Interviewer: The target is an Lrp/AsnC family transcriptional regulator from Actinomycetes, or possibly one domain of it: MRVEDLSGDDATVYRAVAELEGADDAPRLQDVARRAGLDLDPARAAVHRLLSSEPSLLHEVPDTSGTDLGPAYELAPRT

The starting binder is a nanobody: DVQLQASGGGSVQAGGSLRLSCVASQNASIFSNVGWYRQVPGSQRERVALIVDSLIFYAGSVEGRFTISRDNAKNSIYLQMNNLKPEDSAVYYCRAAYGQYYWGQGTQVTVSS

Which part of the target is the site?

Designer: It spans helical residues V3, E4, A11, Y14, R15, A18, E19, E21 and G22, strand residue L75, and loop residues R2 and A76 through T79. Numbering runs sequentially along each chain, with no antibody scheme. All structures and binding outcomes here come from computation rather than measurement.

Interviewer: What does Y101->L, in the binder's CDR3, do?

Designer: Predicted affinity is lower. Leucine keeps hydrophobic character but gives up the aromatic ring and hydroxyl. Neither this design nor the start can be placed reliably on the target, so contacts cannot explain the loss.

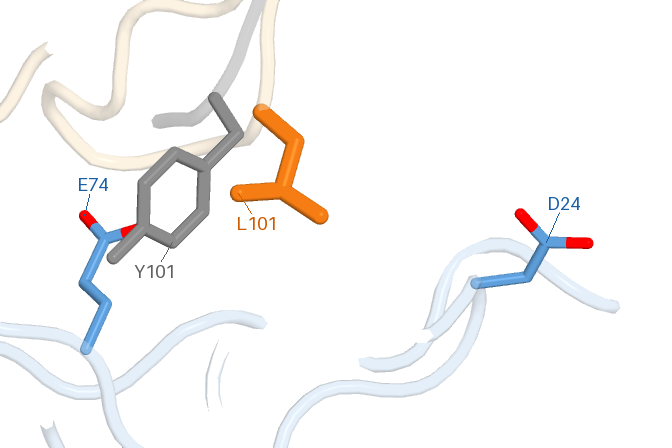
Y101->L is shown with the old binder laid onto the new pose, the old side chain gray, the new one orange, and target D24 and E74 blue. Throughout, dashed lines are the polar contacts of just the one model drawn; the text counts only contacts that most of the models share.

Interviewer: And Y101->I at the same position?

Designer: That is also a predicted loss, again without a trustworthy pose. Both aliphatic replacements trail tyrosine, which tentatively suggests that a ring is useful here.

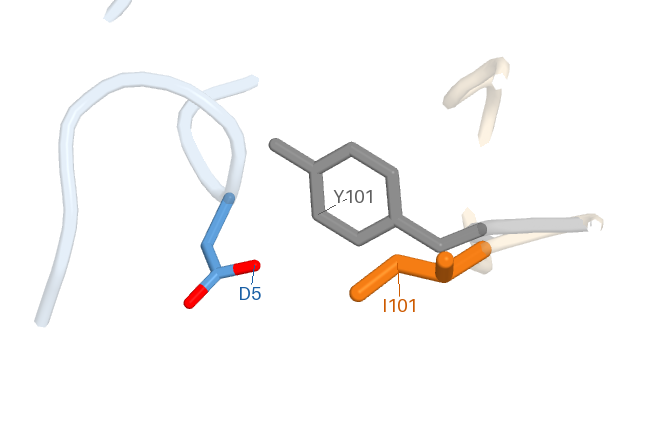
Y101->I appears with target D5, the old binder laid onto the new pose.

Interviewer: How does D53->S, in CDR2, fare?

Designer: It lowers predicted affinity. Serine shortens the side chain and removes its negative charge, but the binding geometry is too uncertain to point to a lost interaction.

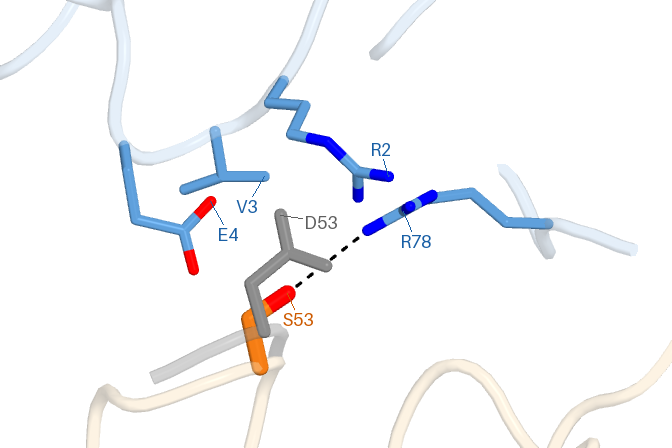
D53->S is shown with target R2, V3, E4 and R78.

Interviewer: What about a larger residue there, D53->Y?

Designer: Another predicted loss, so the start remains the running best. There is still no dependable pose. Since small and large neutral residues both fall short, aspartate's charge may matter.

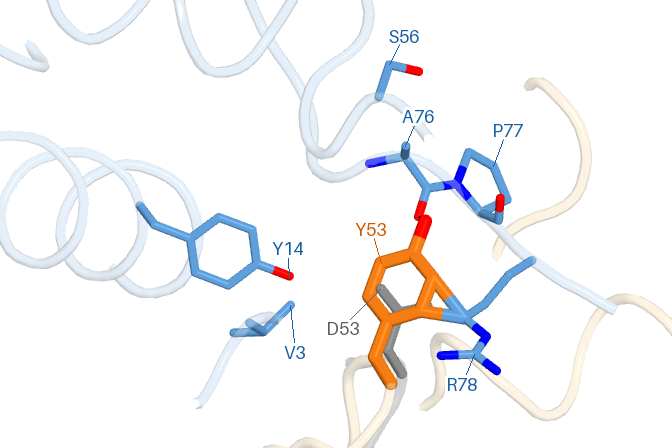
D53->Y appears with target V3, Y14, S56, A76, P77 and R78, the old binder laid onto the new pose.

Interviewer: What happens with Q100->E in CDR3?

Designer: Predicted affinity is higher, and this becomes the running best. With an amide exchanged for a carboxylate of similar size, the binder now takes a credible pose. Its E100 only grazes target P77, however, so direct contact does not account for the gain.

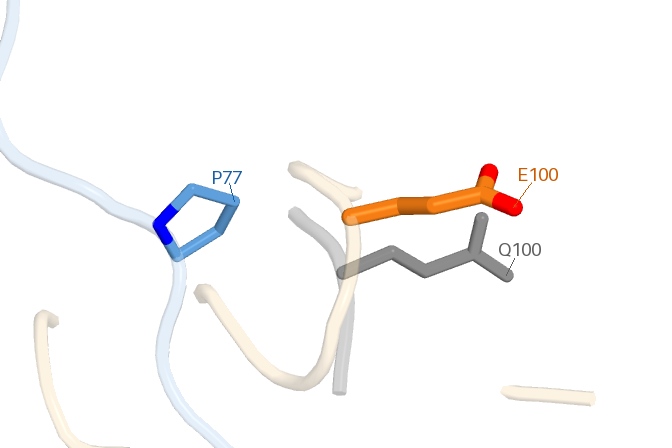
Q100->E is shown with target P77.

Interviewer: With E100 carried forward, what does V52->L in CDR2 do?

Designer: It brings a large predicted loss. Binder V52 rests against target V3 and Y14, whereas the leucine design has no reliable placement. Leucine is also hydrophobic, so I infer that its extra length or different branching fits this spot poorly.

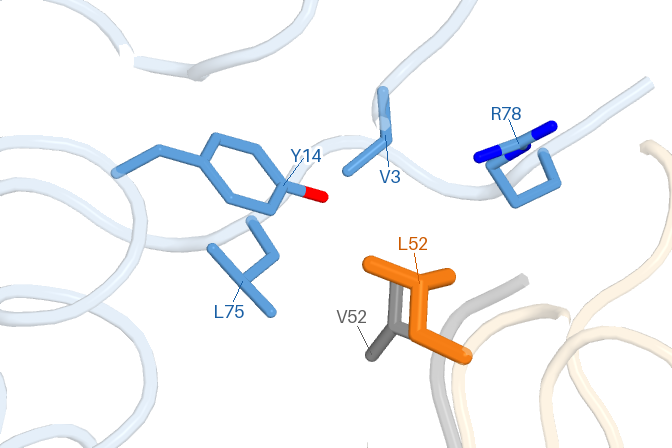
V52->L is drawn with target V3, Y14, L75 and R78.

Interviewer: The next design combines A28->I and N33->Q in CDR1 with Y101->F in CDR3. What is the result?

Designer: A predicted gain, and all three enter the running best. Binder position 28 makes no consistent target contact before or after. Binder N33 only brushes target L75 and A76, while the longer Q33 lies against target R78 and hydrogen-bonds to its backbone. Binder F101 keeps tyrosine's contact with target P77 but gives up its hydrogen bond to the backbone of target L75. Glutamine's reach may help, but this comparison cannot divide the credit.

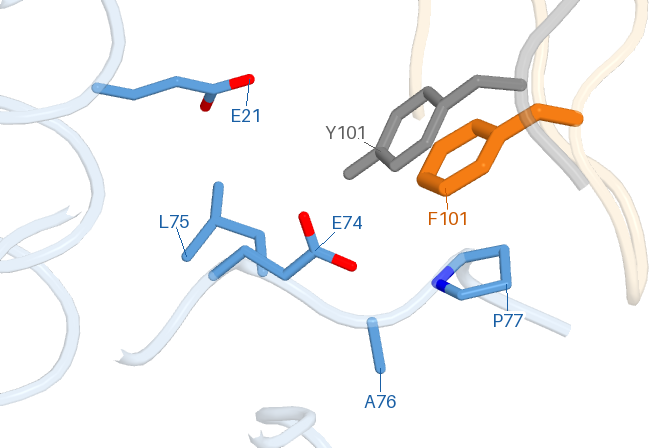
Y101->F, one of the combined replacements, is shown with target E21, E74, L75, A76 and P77.

Interviewer: How does L55->H in CDR2 compare with that?

Designer: Predicted affinity is much lower. Binder L55 sits against target V3, E4 and R15, and with histidine the pose becomes uncertain. Even charged residues offer nonpolar surface along their carbon chains, and the more polar histidine may cover that surface poorly.

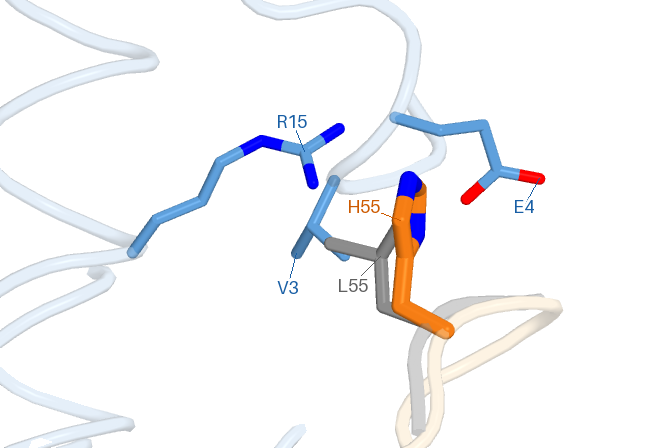
L55->H appears with target V3, E4 and R15, the variant laid onto the earlier design's pose.

Interviewer: What about G99->Q in CDR3?

Designer: The predicted loss is large. Binder G99 forms a backbone-to-backbone hydrogen bond with target R78. Glutamine keeps it and adds contact with target T79, but binder L55 loses touch with target V3. Adding a side chain may alter the loop or shift the binder, so that a new local contact costs packing elsewhere.

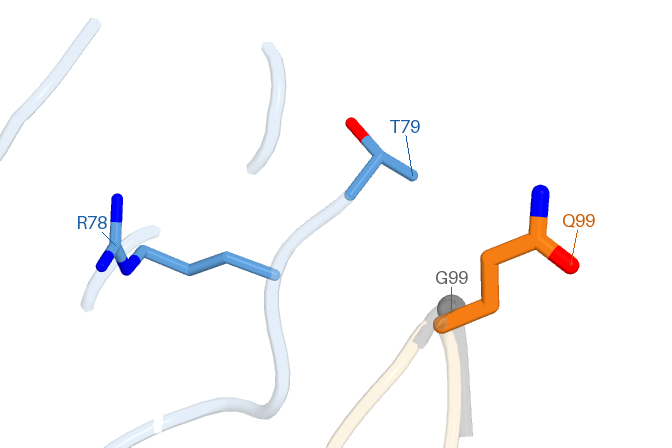
G99->Q is shown with target R78 and T79.

Interviewer: What if F101->Y restores the original tyrosine?

Designer: Predicted affinity is lower, so the binder keeps F101. Both rings meet target P77, and tyrosine regains the hydrogen bond to the backbone of target L75. This isolates the hydroxyl and favors phenylalanine in this background. Perhaps the bond does not repay the cost of stripping water from that polar group.

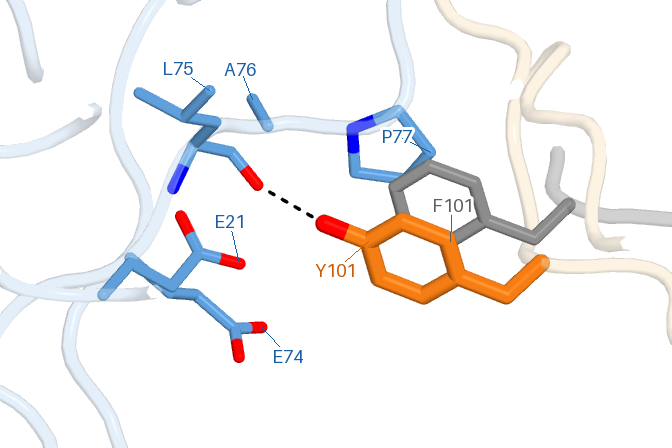
F101->Y is drawn with target E21, E74, L75, A76 and P77.

Interviewer: Back in CDR2, what does D53->M do?

Designer: It gives a large predicted loss. Binder D53 contacts target R2 and V3, hydrogen-bonds to the V3 backbone, and forms a salt bridge with target R78. Methionine cannot reproduce that polar network, and its design has no settled pose. Together with the serine and tyrosine results, this suggests the carboxylate is worth keeping despite the like charge of target E4 nearby.

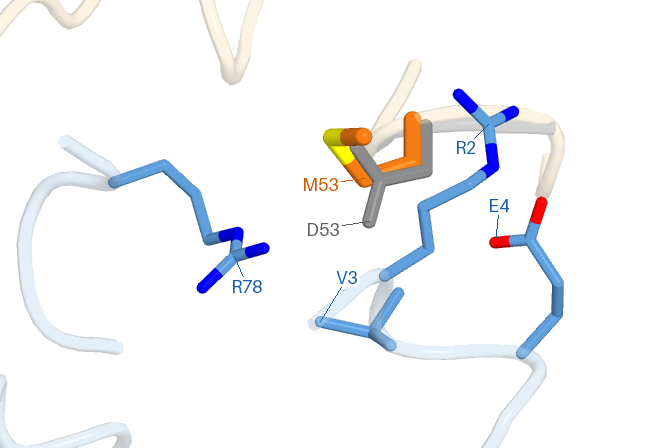
D53->M appears with target R2, V3, E4 and R78, the variant laid onto the earlier design's pose.

Interviewer: And next door, V52->F?

Designer: Predicted affinity is far lower. In the running best, V52 nestles against target V3 and R78, and with phenylalanine the binder can no longer be placed with confidence. As with leucine, crowding is a plausible cause.

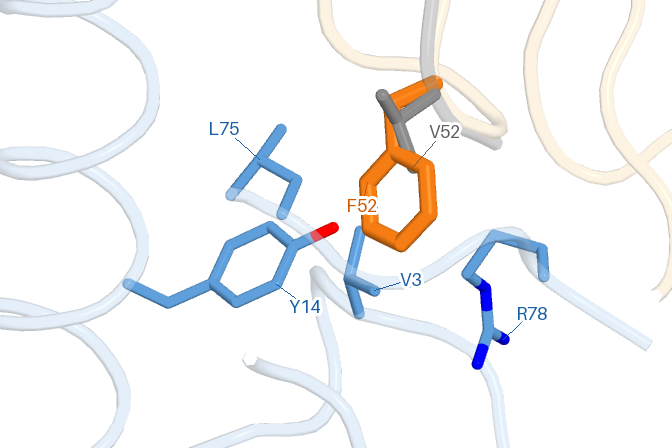
V52->F appears with target V3, Y14, L75 and R78, the variant laid onto the earlier design's pose.

Interviewer: What comes of L55->W in the same loop?

Designer: A predicted gain, and W55 joins the running best. Tryptophan keeps leucine's contacts with target V3, E4 and R15 and extends to A11 and Y14. Its broad ring system probably covers more of this helical surface. Given the histidine result, size and nonpolar area seem to matter more than simply having a ring.

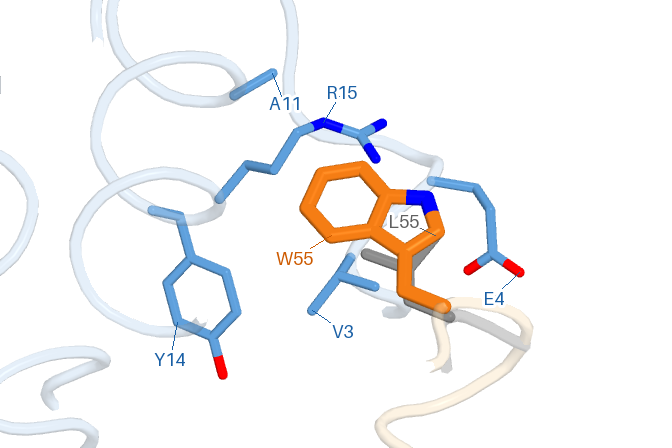
L55->W is shown with target V3, E4, A11, Y14 and R15.

Interviewer: How does Q33->D in CDR1 fare?

Designer: Predicted affinity is much lower. Binder Q33 leans on target R78 and bonds to its backbone, while aspartate forms a salt bridge with that arginine instead. Binder S32 also gains a hydrogen bond to it, but the binder's framework Y37 loses its bond to target E21. The new charge pair apparently cannot make up for what is lost.

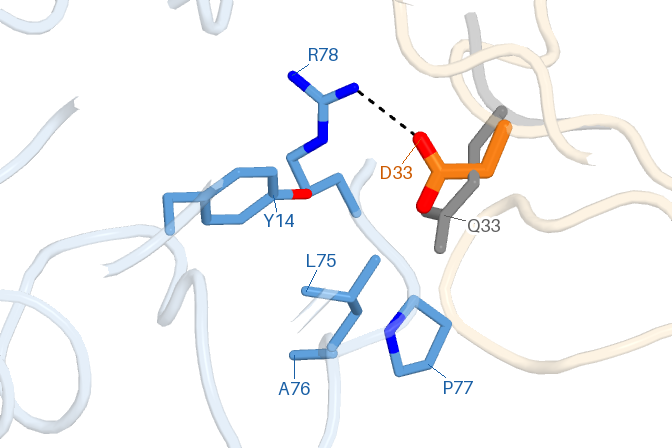
Q33->D is drawn with target Y14, L75, A76, P77 and R78.

Interviewer: What does F101->L do in CDR3?

Designer: It causes a large predicted loss. Leucine still touches target P77, but binder Q33 leaves target R78 and bonds to the backbone of target A76. The bond from binder Y37 to target E21 also disappears. A flat ring against proline may hold the wider interface in register, which fits the earlier leucine and isoleucine results.

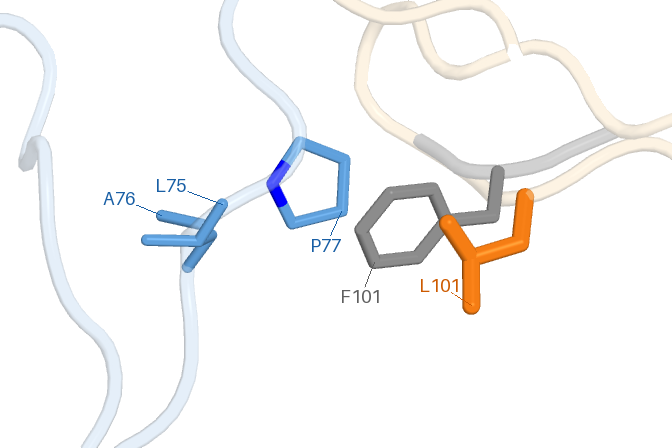
F101->L is shown with target L75, A76 and P77.

Interviewer: And V52->P in CDR2?

Designer: Predicted affinity is far lower. Binder V52 now touches target V3, Y14 and R78, while the proline design lacks a convincing pose. Bulk alone is an unlikely explanation. Proline restricts the backbone and removes its amide hydrogen, so this position may need both valine's shape and the backbone geometry it allows.

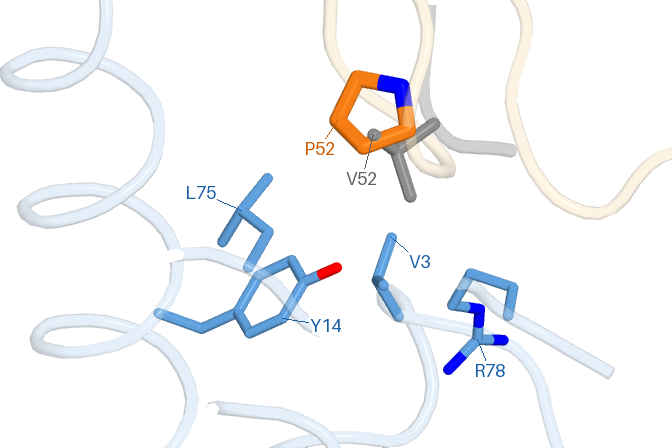
V52->P appears with target V3, Y14, L75 and R78, the variant laid onto the earlier design's pose.

Interviewer: Which design is best overall?

Designer: The one carrying A28->I, N33->Q, L55->W, Q100->E and Y101->F. Its predicted affinity is much higher than the start's, and its interface is modelled with moderate confidence.

Its sequence is: DVQLQASGGGSVQAGGSLRLSCVASQNISIFSQVGWYRQVPGSQRERVALIVDSWIFYAGSVEGRFTISRDNAKNSIYLQMNNLKPEDSAVYYCRAAYGEFYWGQGTQVTVSS

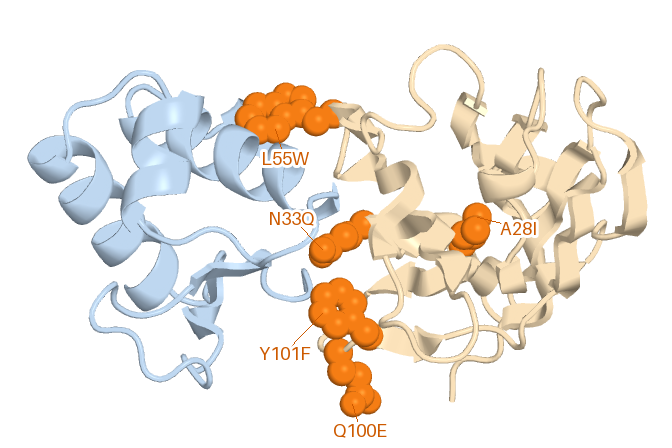
The whole final complex is shown with the target pale blue, the binder pale orange, and side chains that differ from the start as orange spheres.

Interviewer: So what does this target want from a binder?

Designer: In CDR2, the predictions favor a compact valine at 52, an aspartate at 53 linking target R78 and the V3 backbone, and a broad tryptophan at 55 over the helical surface. Along the target's P77 and R78, they favor phenylalanine at binder position 101, glycine at 99, and glutamine over aspartate at 33. Glutamate at 100 is favored for unclear reasons, and the contribution of binder I28 is unresolved.

Unvaried binder residues complete the modelled interface. Y37 bonds to target E21, R47 to the backbone of target A18, and S54 to target E4. F57 covers target R15, A18 and E19, while A97 and Y98 meet target P77 and T79, respectively.

The predictions argue against larger residues or proline at 52, losing the charge at 53, histidine at 55, glutamine at 99, and aliphatic residues at 101. They favor preserving the fit across both the helical surface and the loop over adding a hydrogen bond or salt bridge that disturbs it.